Interviewer: The target is a bacterial RidA family protein: MTLAQQSNKKHDHTNQRPIFGRNASSAYKDLVWAVGTAKDTTVGIEEQTTQTLAALDNLLQEQGSHRSQIASAQVYLTNMANKSAMDRIWCDWLGDDPQHWPQRVCIGVDLHGDMLIEISVTAVRLED

The starting design is an 84-residue minibinder: MTLEEQLIATARRIKALVRSGRQDDATGIAIARLVNRLRKLFAALQGLPADRFSVSPPKAPLEPDGARFDFTDRETGQVTVLRV

In silico complex, binder last:
Amino acid sequence: MTLAQQSNKKHDHTNQRPIFGRNASSAYKDLVWAVGTAKDTTVGIEEQTTQTLAALDNLLQEQGSHRSQIASAQVYLTNMANKSAMDRIWCDWLGDDPQHWPQRVCIGVDLHGDMLIEISVTAVRLED
Amino acid sequence: MTLEEQLIATARRIKALVRSGRQDDATGIAIARLVNRLRKLFAALQGLPADRFSVSPPKAPLEPDGARFDFTDRETGQVTVLRV
């Protein structure tokens, strides 16, 4: 039987908002929005997709959601020739239950720097 | 139970799931439900709306000094830490 220690607030290095007023995730009531990107853009589409999906996993979890609760996804690729490689990893990530598959679009577009992929999702929180 | 006792109990349930090392969907869903409950409990203890807060739960492997939870007040940017 171990009692938790609770600290008072930590200091101001906690400000995680971008200077230009955006966050990687947000929420309102039971809706959650998250945008995933890859940390390492020097690697190819397979690794950038894996990093992007891992980022989404973390962001969804912090808002009390999960990949199975994604209702809608927008996948942005800089080169549509990459779509099949992205799709292979995406489908493995979501698994085989169609009830958990979101509505999705996949769009070719310019992205910042060496990003090959960016994914925006809308999901719902999981209630206890 | 008091709200504090519920907070600690909920955090301990998340800790146990993270410690199990299971990475299947059912475990991820269970953690997410408890994170949402933890967020609401913390907000209630602060007397503030639940939508103000997000929760960063611990990830495997757990630190030796306990499972760390960060509660971020999205209005102020302040972080409160709980270890269980």
């Amino acid at each position: 039987m171990t009692l938790a220690q609770q600290s008072n607030k930590k200091h101001d290095h906690t400000n995680q908002r971008p200077i230009f007023g955006r966050n990687a995730s947000s929420a309102y009531k039971d809706l959650v929005w998250a945008v995933g990107t890859a940390k390492d853009t020097t690697v190819g589409i397979e690794e950038q997709t894996t990093q992007t999906l891992a980022a989404l996993d973390n962001l969804l979890q912090e808002q009390g959601s999960h990949r199975s609760q994604i209702a809608s996804a927008q996948v942005y690729l800089t080169n549509m020739a990459n779509k099949s490689a992205m799709d292979r990893i995406w489908c493995d990530w979501l698994g085989d239950d169609p009830q958990h598959w979101p509505q999705r679009v996949c769009i070719g577009v310019d992205l910042h720097g060496d990003m090959l992929i960016e994914i925006s999702v809308t999901a719902v929180r999981l209630e206890d | 139970m008091t709200l504090e006792e519920q907070l600690i109990a909920t955090a301990r349930r998340i800790k146990a799931l993270v410690r199990s090392g299971r990475q299947d969907d059912a475990t991820g869903i269970a953690i997410a439900r408890l994170v949402n409950r933890l967020r609401k409990l913390f907000a209630a203890l602060q007397g503030l709306p639940a939508d103000r807060f997000s929760v960063s739960p611990p990830k495997a492997p757990l630190e030796p000094d306990g499972a760390r939870f960060d509660f971020t007040d999205r209005e102020t940017g302040q972080v409160t830490v709980l270890r269980v």

Where do they meet?

Designer: The binder's second helix lies across target Gln61 to His66 and the tail from Arg125 to Asp128. Its first strand meets target Glu62, and its third pairs with the target's N-terminal strand. However plausible, all structures and binding effects here are computed, not measured.

Interviewer: Call the best binder so far the parent. Its first-helix Arg12 touches target Thr2. Is p.Arg12Glu likely to harm binding?

Designer: No, it is likely neutral, and the parent stays. Glu12 finds no lasting partner, suggesting the Thr2 contact is dispensable.

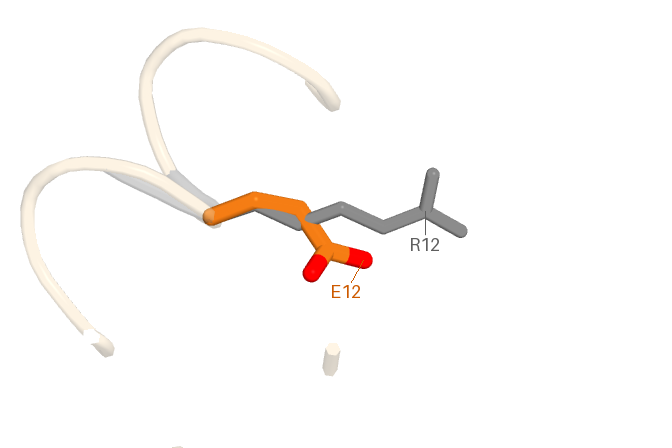
The p.Arg12Glu site is overlaid, old side chain gray and new orange, with no target residue (blue elsewhere) close enough to draw. Each close-up shows one of several predicted models, with close polar atoms joined by dashes; the discussion ignores those that don't recur across predictions.

Interviewer: Binder Ile8 grazes target Ala4, Asp25 meets target His66, and Arg39 lies against target Arg125. How does p.Ile8Phe/p.Asp25Tyr/p.Arg39Glu compare with the parent?

Designer: It is predicted to bind far more weakly, with no reliable placement. Giving target Arg125 an oppositely charged neighbor looks attractive, but that mutation's effect cannot be separated from the two added aromatic rings.

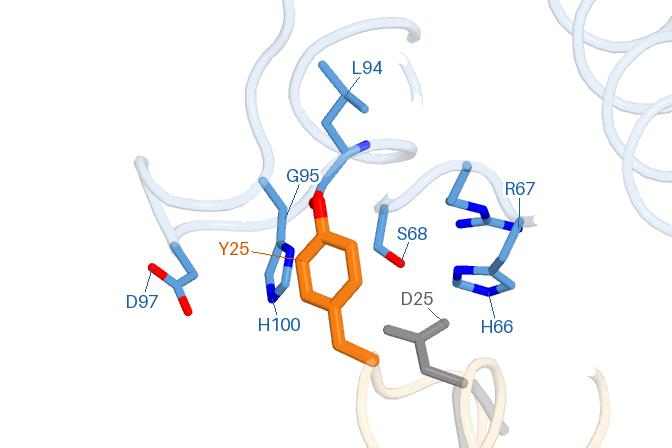
The p.Asp25Tyr site appears with target His66, Arg67 and Ser68.

Interviewer: Binder Arg12 touches target Thr2, while Arg33 and Asn36 hydrogen-bond to the target tail's backbone. Will the target be bound less tightly after p.Arg12Lys/p.Arg33Pro/p.Asn36Tyr?

Designer: No, about equally tightly in the prediction, so the parent stays. The binder shifts, losing its salt bridge to target Glu127, while Tyr36 meets target Gln63 and Gly64 and hydrogen-bonds to Arg125. Those gains may offset the losses and proline's usual strain on a helix.

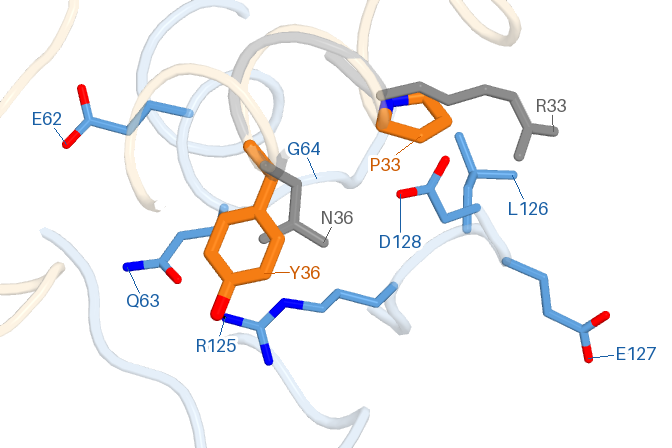
Mutations p.Arg33Pro/p.Asn36Tyr appear with target Gly64, Arg125 and Leu126.

Interviewer: In the second helix, binder Ile29 rests on target His66 and Leu126. Is binding preserved with p.Ile29Arg?

Designer: Preserved and improved, by prediction, making this the parent. Arg29 keeps both contacts, and binder Ala32 gains one with target Leu126. Arginine's long stem probably replaces isoleucine's packing while its charged tip suits the polar surroundings.

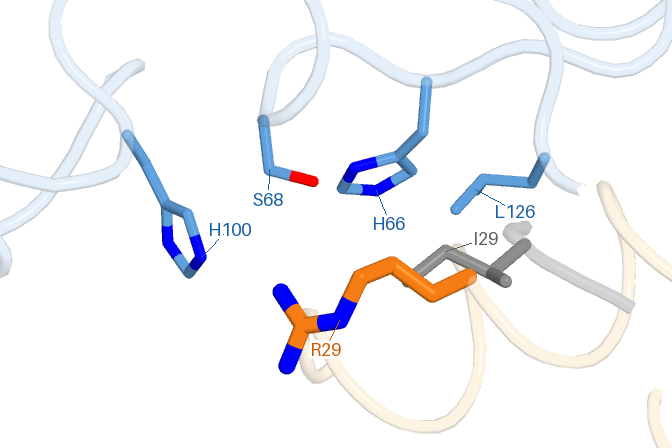
Target His66, Ser68 and Leu126 surround p.Ile29Arg.

Interviewer: Binder Gly28 only brushes target His66. Is p.Gly28Gln expected to enhance or reduce affinity?

Designer: It is expected to reduce it sharply. Gln28 hydrogen-bonds to target His66, but binder Ala32 loses target Leu126. A side chain here may disturb how the helix sits, despite the added bond.

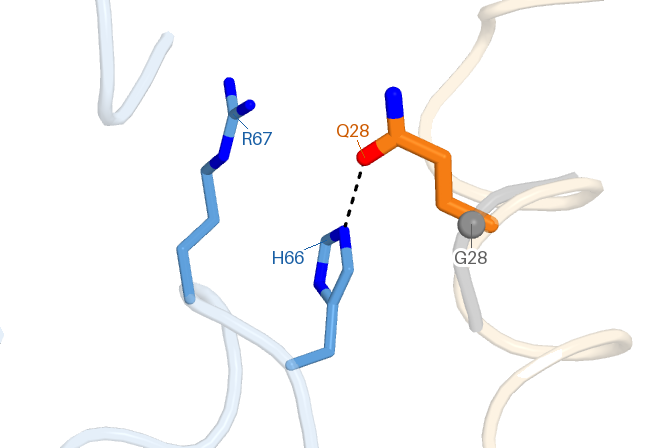
Target His66 and Arg67 are drawn beside p.Gly28Gln.

Interviewer: Binder Ser56 and Gln78 hydrogen-bond to target Glu62 and Gln5 respectively, and Lys59 skims target Asn58. Would p.Ser56Thr/p.Lys59Arg/p.Gln78Glu strengthen binding?

Designer: Yes, predicted binding strengthens, and this mutant becomes the parent. Thr56 keeps the bond and adds packing, while Arg59 hydrogen-bonds to target Asn58 and Gln61 and forms a salt bridge with Glu62. Together they may outweigh the third strand's losses, including the Gln5 contact and some backbone pairing.

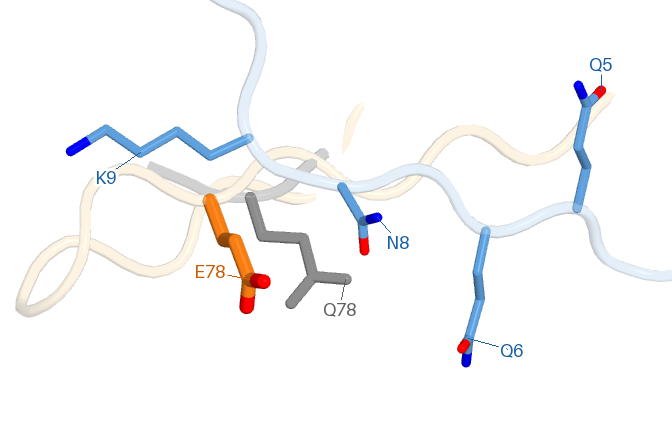
The p.Gln78Glu site appears with target Gln5 and Lys9.

Interviewer: Binder Arg12 and Arg83 graze the target's N-terminus, Arg39 meets target Arg125, and Val55 pairs backbones with target Glu62. Is p.Arg12Trp/p.Arg39Glu/p.Val55Tyr/p.Arg83Tyr likely to be harmful?

Designer: Yes, likely very harmful, and no convincing complex emerges. Glu39 again accompanies a large loss, but three bulky replacements could also be responsible.

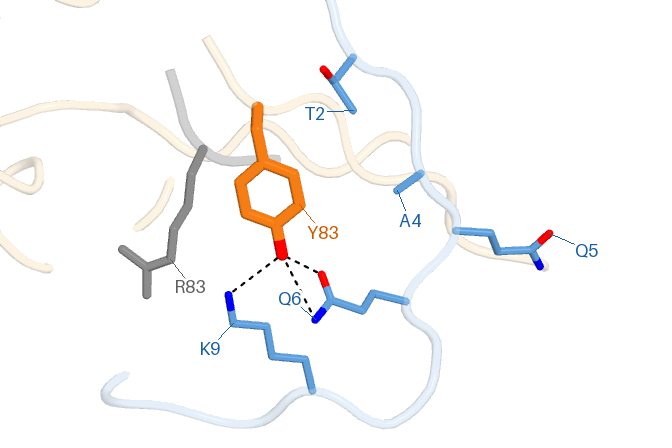
Target Thr2, Ala4 and Gln5 are drawn near p.Arg83Tyr.

Interviewer: Binder Arg29 contacts target His66, Ser68 and Leu126; Ile31 touches target Gln61; Lys40 pairs with target Glu127; Thr80 skims the target's N-terminal strand. Describe how p.Arg29Thr/p.Ile31Ser/p.Lys40Tyr/p.Thr80His binds.

Designer: Far more weakly than the parent, the prediction says, with its position uncertain. Shortening two packing side chains and removing a salt bridge plausibly undermines the helix's hold.

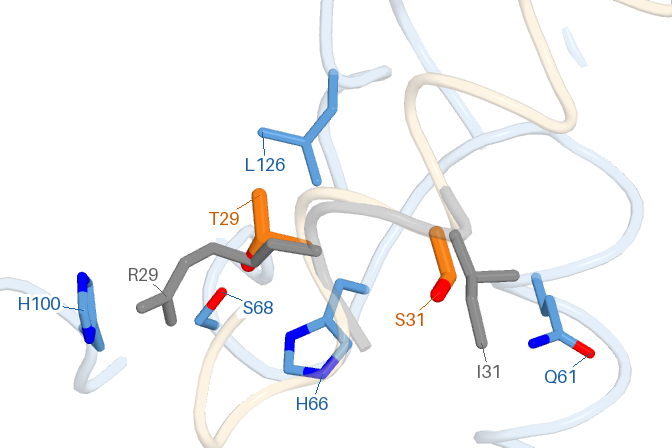
Mutations p.Arg29Thr/p.Ile31Ser are overlaid on the parent's pose beside target Gln61, His66 and Leu126.

Interviewer: Binder Ala32 sits against target Ser65 and Leu126. Will the target be held less tightly after p.Ala32Tyr?

Designer: Yes, much less tightly in the prediction, with no dependable arrangement. The helix approaches closely here, probably leaving room for a methyl group but not a ring.

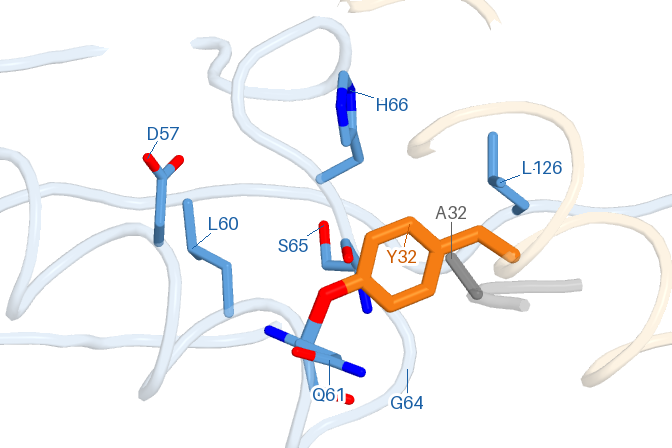
Target Gly64, Ser65 and Leu126 surround p.Ala32Tyr.

Interviewer: Binder Thr56 and Arg59 engage target Glu62, and Glu78 brushes target Lys9. Does binding survive p.Thr56Lys/p.Arg59Lys/p.Glu78Gln?

Designer: Yes, predicted binding is essentially preserved, and the parent stays. The hydrogen bond and salt bridge those side chains make to target Glu62 go, but Gln78 meets target Gln5 and third-strand pairing returns. The two regions may compensate for each other.

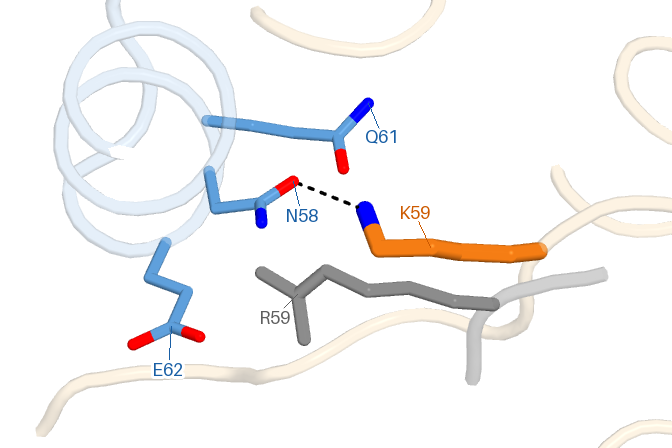
The p.Arg59Lys site appears with target Asn58, Gln61 and Glu62.

Interviewer: Binder Ala67 has no stable partner, Arg74 bonds to target Ser25's backbone, and Thr76 and Gly77 adjoin target Lys9. Should p.Ala67Gly/p.Arg74Gln/p.Thr76Ser/p.Gly77Gln enhance or reduce affinity?

Designer: It is expected to enhance it, and becomes the parent. Gln74 keeps the Ser25 bond and adds one to target Gln63, Ser76 retains a backbone bond to target Lys9, and Gln77 makes glancing contacts. A better polar fit may help, though no mutation is isolated.

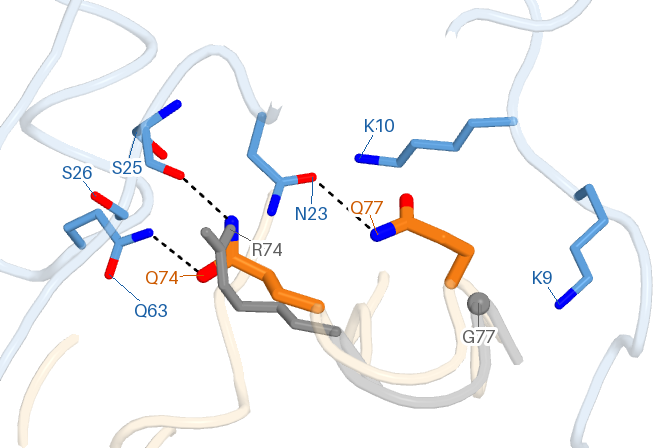
Mutations p.Arg74Gln/p.Gly77Gln appear with target Lys9, Ser25 and Gln63.

Interviewer: Binder Val35 rests on target Gly64. With p.Val35Leu, would binding get stronger?

Designer: No, it is predicted to weaken instead. Leu35 touches target Gln61, leaving Gly64 to binder Asn36. Shorter valine seems to fit this close approach better.

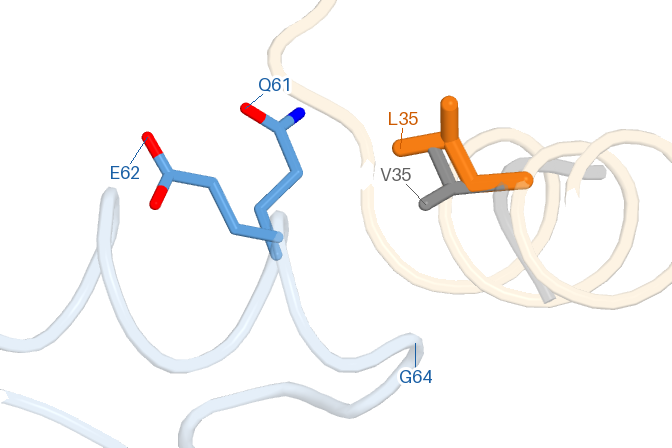
Target Gln61, Glu62 and Gly64 are drawn beside p.Val35Leu.

Interviewer: Binder Asp25 and Gly28 adjoin target His66, Arg33 holds the target's tail, and Arg68 grazes target Gln6. Is p.Asp25Leu/p.Gly28Gln/p.Arg33Lys/p.Arg68Thr likely to hurt binding?

Designer: Yes, likely severely, and the mutant cannot be placed reliably. Gln28 is already damaging alone, so it is the leading suspect.

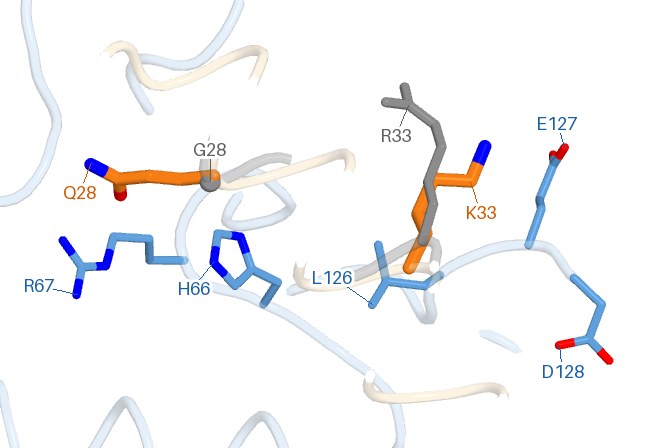
Mutations p.Gly28Gln/p.Arg33Lys appear with target His66, Leu126 and Glu127.

Interviewer: Binder Val35, Lys40, Val55 and Glu78 contact target Gly64, Glu127, Glu62 and Gln5, respectively. How does p.Val35Asp/p.Lys40Glu/p.Val55Ala/p.Glu78Gly compare with the parent?

Designer: Modelled binding is far weaker, without a trustworthy structure. Asp35 may bury a charge, and Glu40 would probably repel target Glu127.

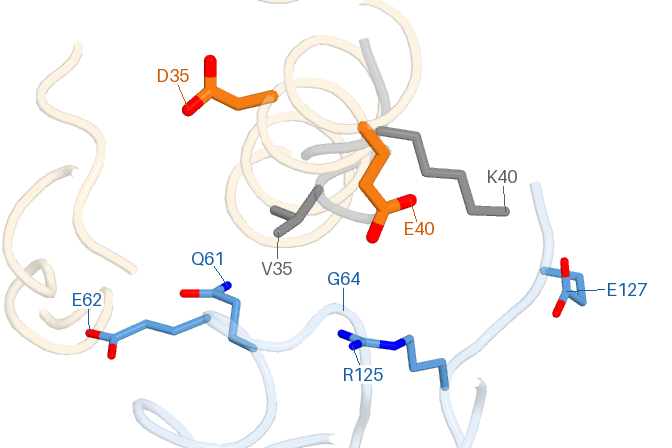
Mutations p.Val35Asp/p.Lys40Glu are overlaid on the parent's pose near target Gly64 and Glu127.

Interviewer: Binder Ile31 touches target Gln61, Arg33 lies along target Leu126 to Asp128, and Phe42 skims target Leu3. Will p.Ile31Phe/p.Arg33Ala/p.Phe42His loosen binding?

Designer: Yes, greatly, by prediction, leaving no clear docking position. Since an earlier mutant tolerates losing Arg33, the ring at 31 or a more polar residue at 42 may matter more.

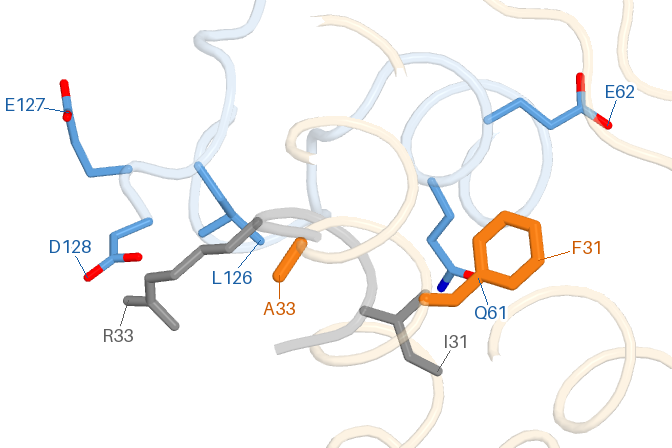
Mutations p.Ile31Phe/p.Arg33Ala appear with target Gln61, Leu126 and Asp128.

Interviewer: Binder Thr72, in the second strand, leans on target Lys10. Is binding preserved with p.Thr72Glu?

Designer: No, predicted binding falls steeply, and no credible complex remains. Glutamate near lysine looks favorable, so the contacts don't explain this.

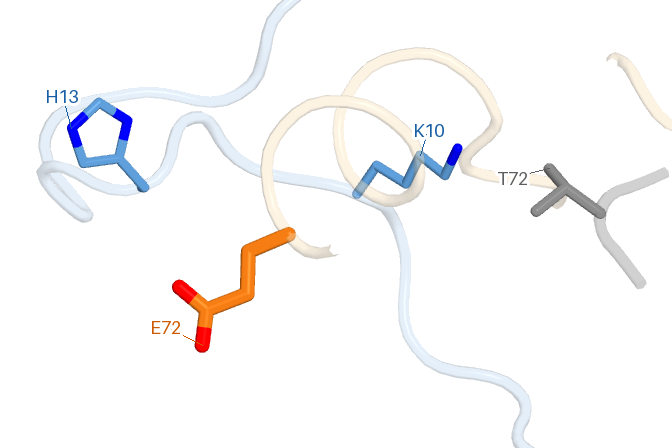
The p.Thr72Glu mutant is overlaid on the parent's pose beside target Lys10 and His13.

Interviewer: Binder loop residue Asp51 contacts target Tyr28 and Lys29 and forms a salt bridge with Arg125; binder Thr56 and Arg59 hold target Glu62. Would p.Asp51Arg/p.Thr56Ala/p.Arg59Lys enhance or reduce affinity?

Designer: It is expected to reduce it greatly. Arg51 has no lasting contact, and neither Ala56 nor Lys59 bonds to target Glu62. Lys59 is tolerated in other designs, so suspicion falls on the charge reversal beside target Arg125, perhaps compounded by Ala56.

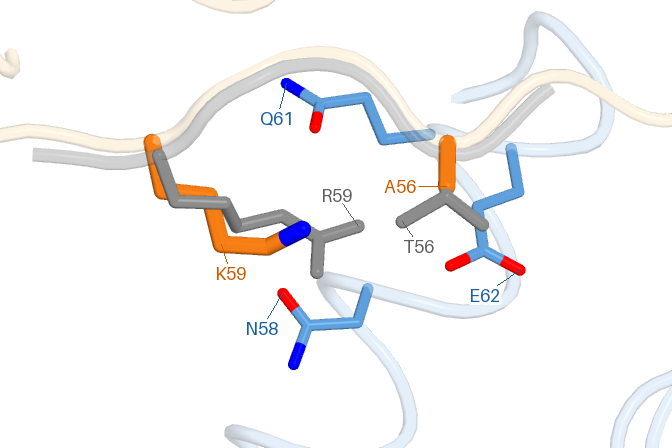
Mutations p.Thr56Ala/p.Arg59Lys appear with target Asn58, Gln61 and Glu62.

Interviewer: Binder Ile31 lies against target Gln61. Would p.Ile31Tyr make binding stronger?

Designer: No, it is predicted to weaken markedly. Tyr31 still touches Gln61, but binder Val35, Asp51 and Ser54 lose packing contacts, suggesting the ring nudges the binder out of position.

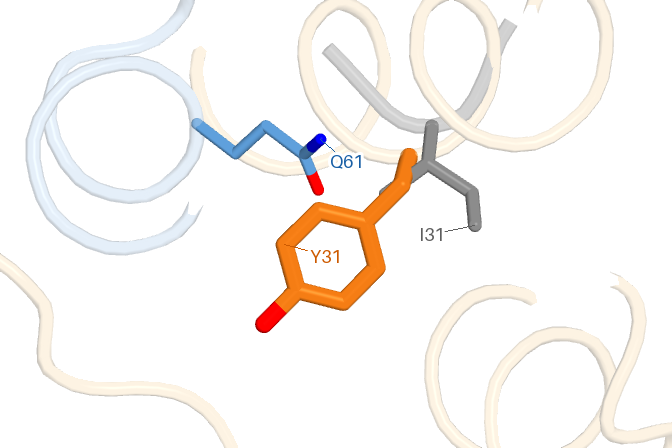
Target Gln61 is drawn beside p.Ile31Tyr.

Interviewer: Binder Asn36 bonds to target Leu126, Pro57 touches target Gln61, Arg68 grazes target Gln6, and Gln74 bonds to target Ser25 and Gln63. Is p.Asn36Ser/p.Pro57Thr/p.Arg68Gln/p.Gln74Arg likely to be harmful?

Designer: Yes, likely very harmful. Ser36, Thr57 and Arg74 make new hydrogen bonds to target Gly64, Gln61 and Ala27, but Gln74's bonds disappear, as does binder Arg33's to target Glu127. Those losses, perhaps with the loss of proline's rigidity, seem to outweigh the gains.

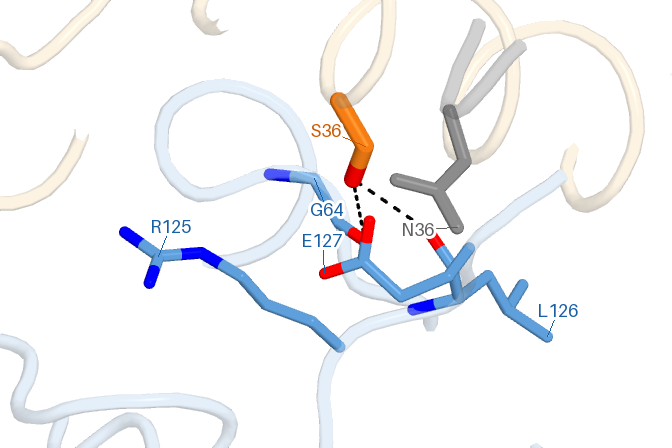
Target Gly64, Arg125 and Leu126 surround p.Asn36Ser.

Interviewer: Which design is best overall?

Designer: The one carrying p.Ile29Arg, p.Ser56Thr/p.Lys59Arg/p.Gln78Glu and p.Ala67Gly/p.Arg74Gln/p.Thr76Ser/p.Gly77Gln, predicted to bind far better than the start: MTLEEQLIATARRIKALVRSGRQDDATGRAIARLVNRLRKLFAALQGLPADRFSVTPPRAPLEPDGGRFDFTDQESQEVTVLRV

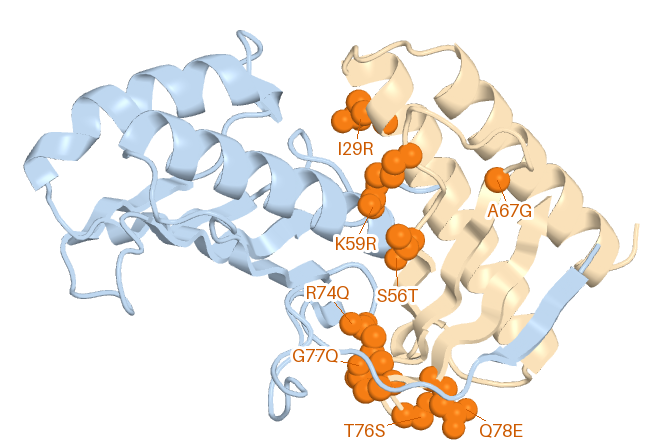
The final complex shows the target pale blue, the binder pale orange and the changed side chains as orange spheres.

Interviewer: What does this target want from a binder?

Designer: The predictions favor a closely seated helix, with small Gly28 and Ala32, aliphatic Ile31 and Val35 against target Gln61 and Gly64, and long Arg29 over target His66 and Leu126.

On evidence from combined mutations, they also favor acidic binder Asp51 beside target Arg125, basic Lys40 beside target Glu127, and hydrogen-bonding side chains at binder positions 56, 59 and 74 facing target Asn58 to Gln63. Backbone pairing with the target's N-terminal strand completes the interface.

They disfavor extra bulk at binder positions 28, 31, 32 and 35, glutamate at 72, and probably reversed charges at 40 and 51. An added hydrogen bond appears to be worth little if it disturbs the surrounding fit.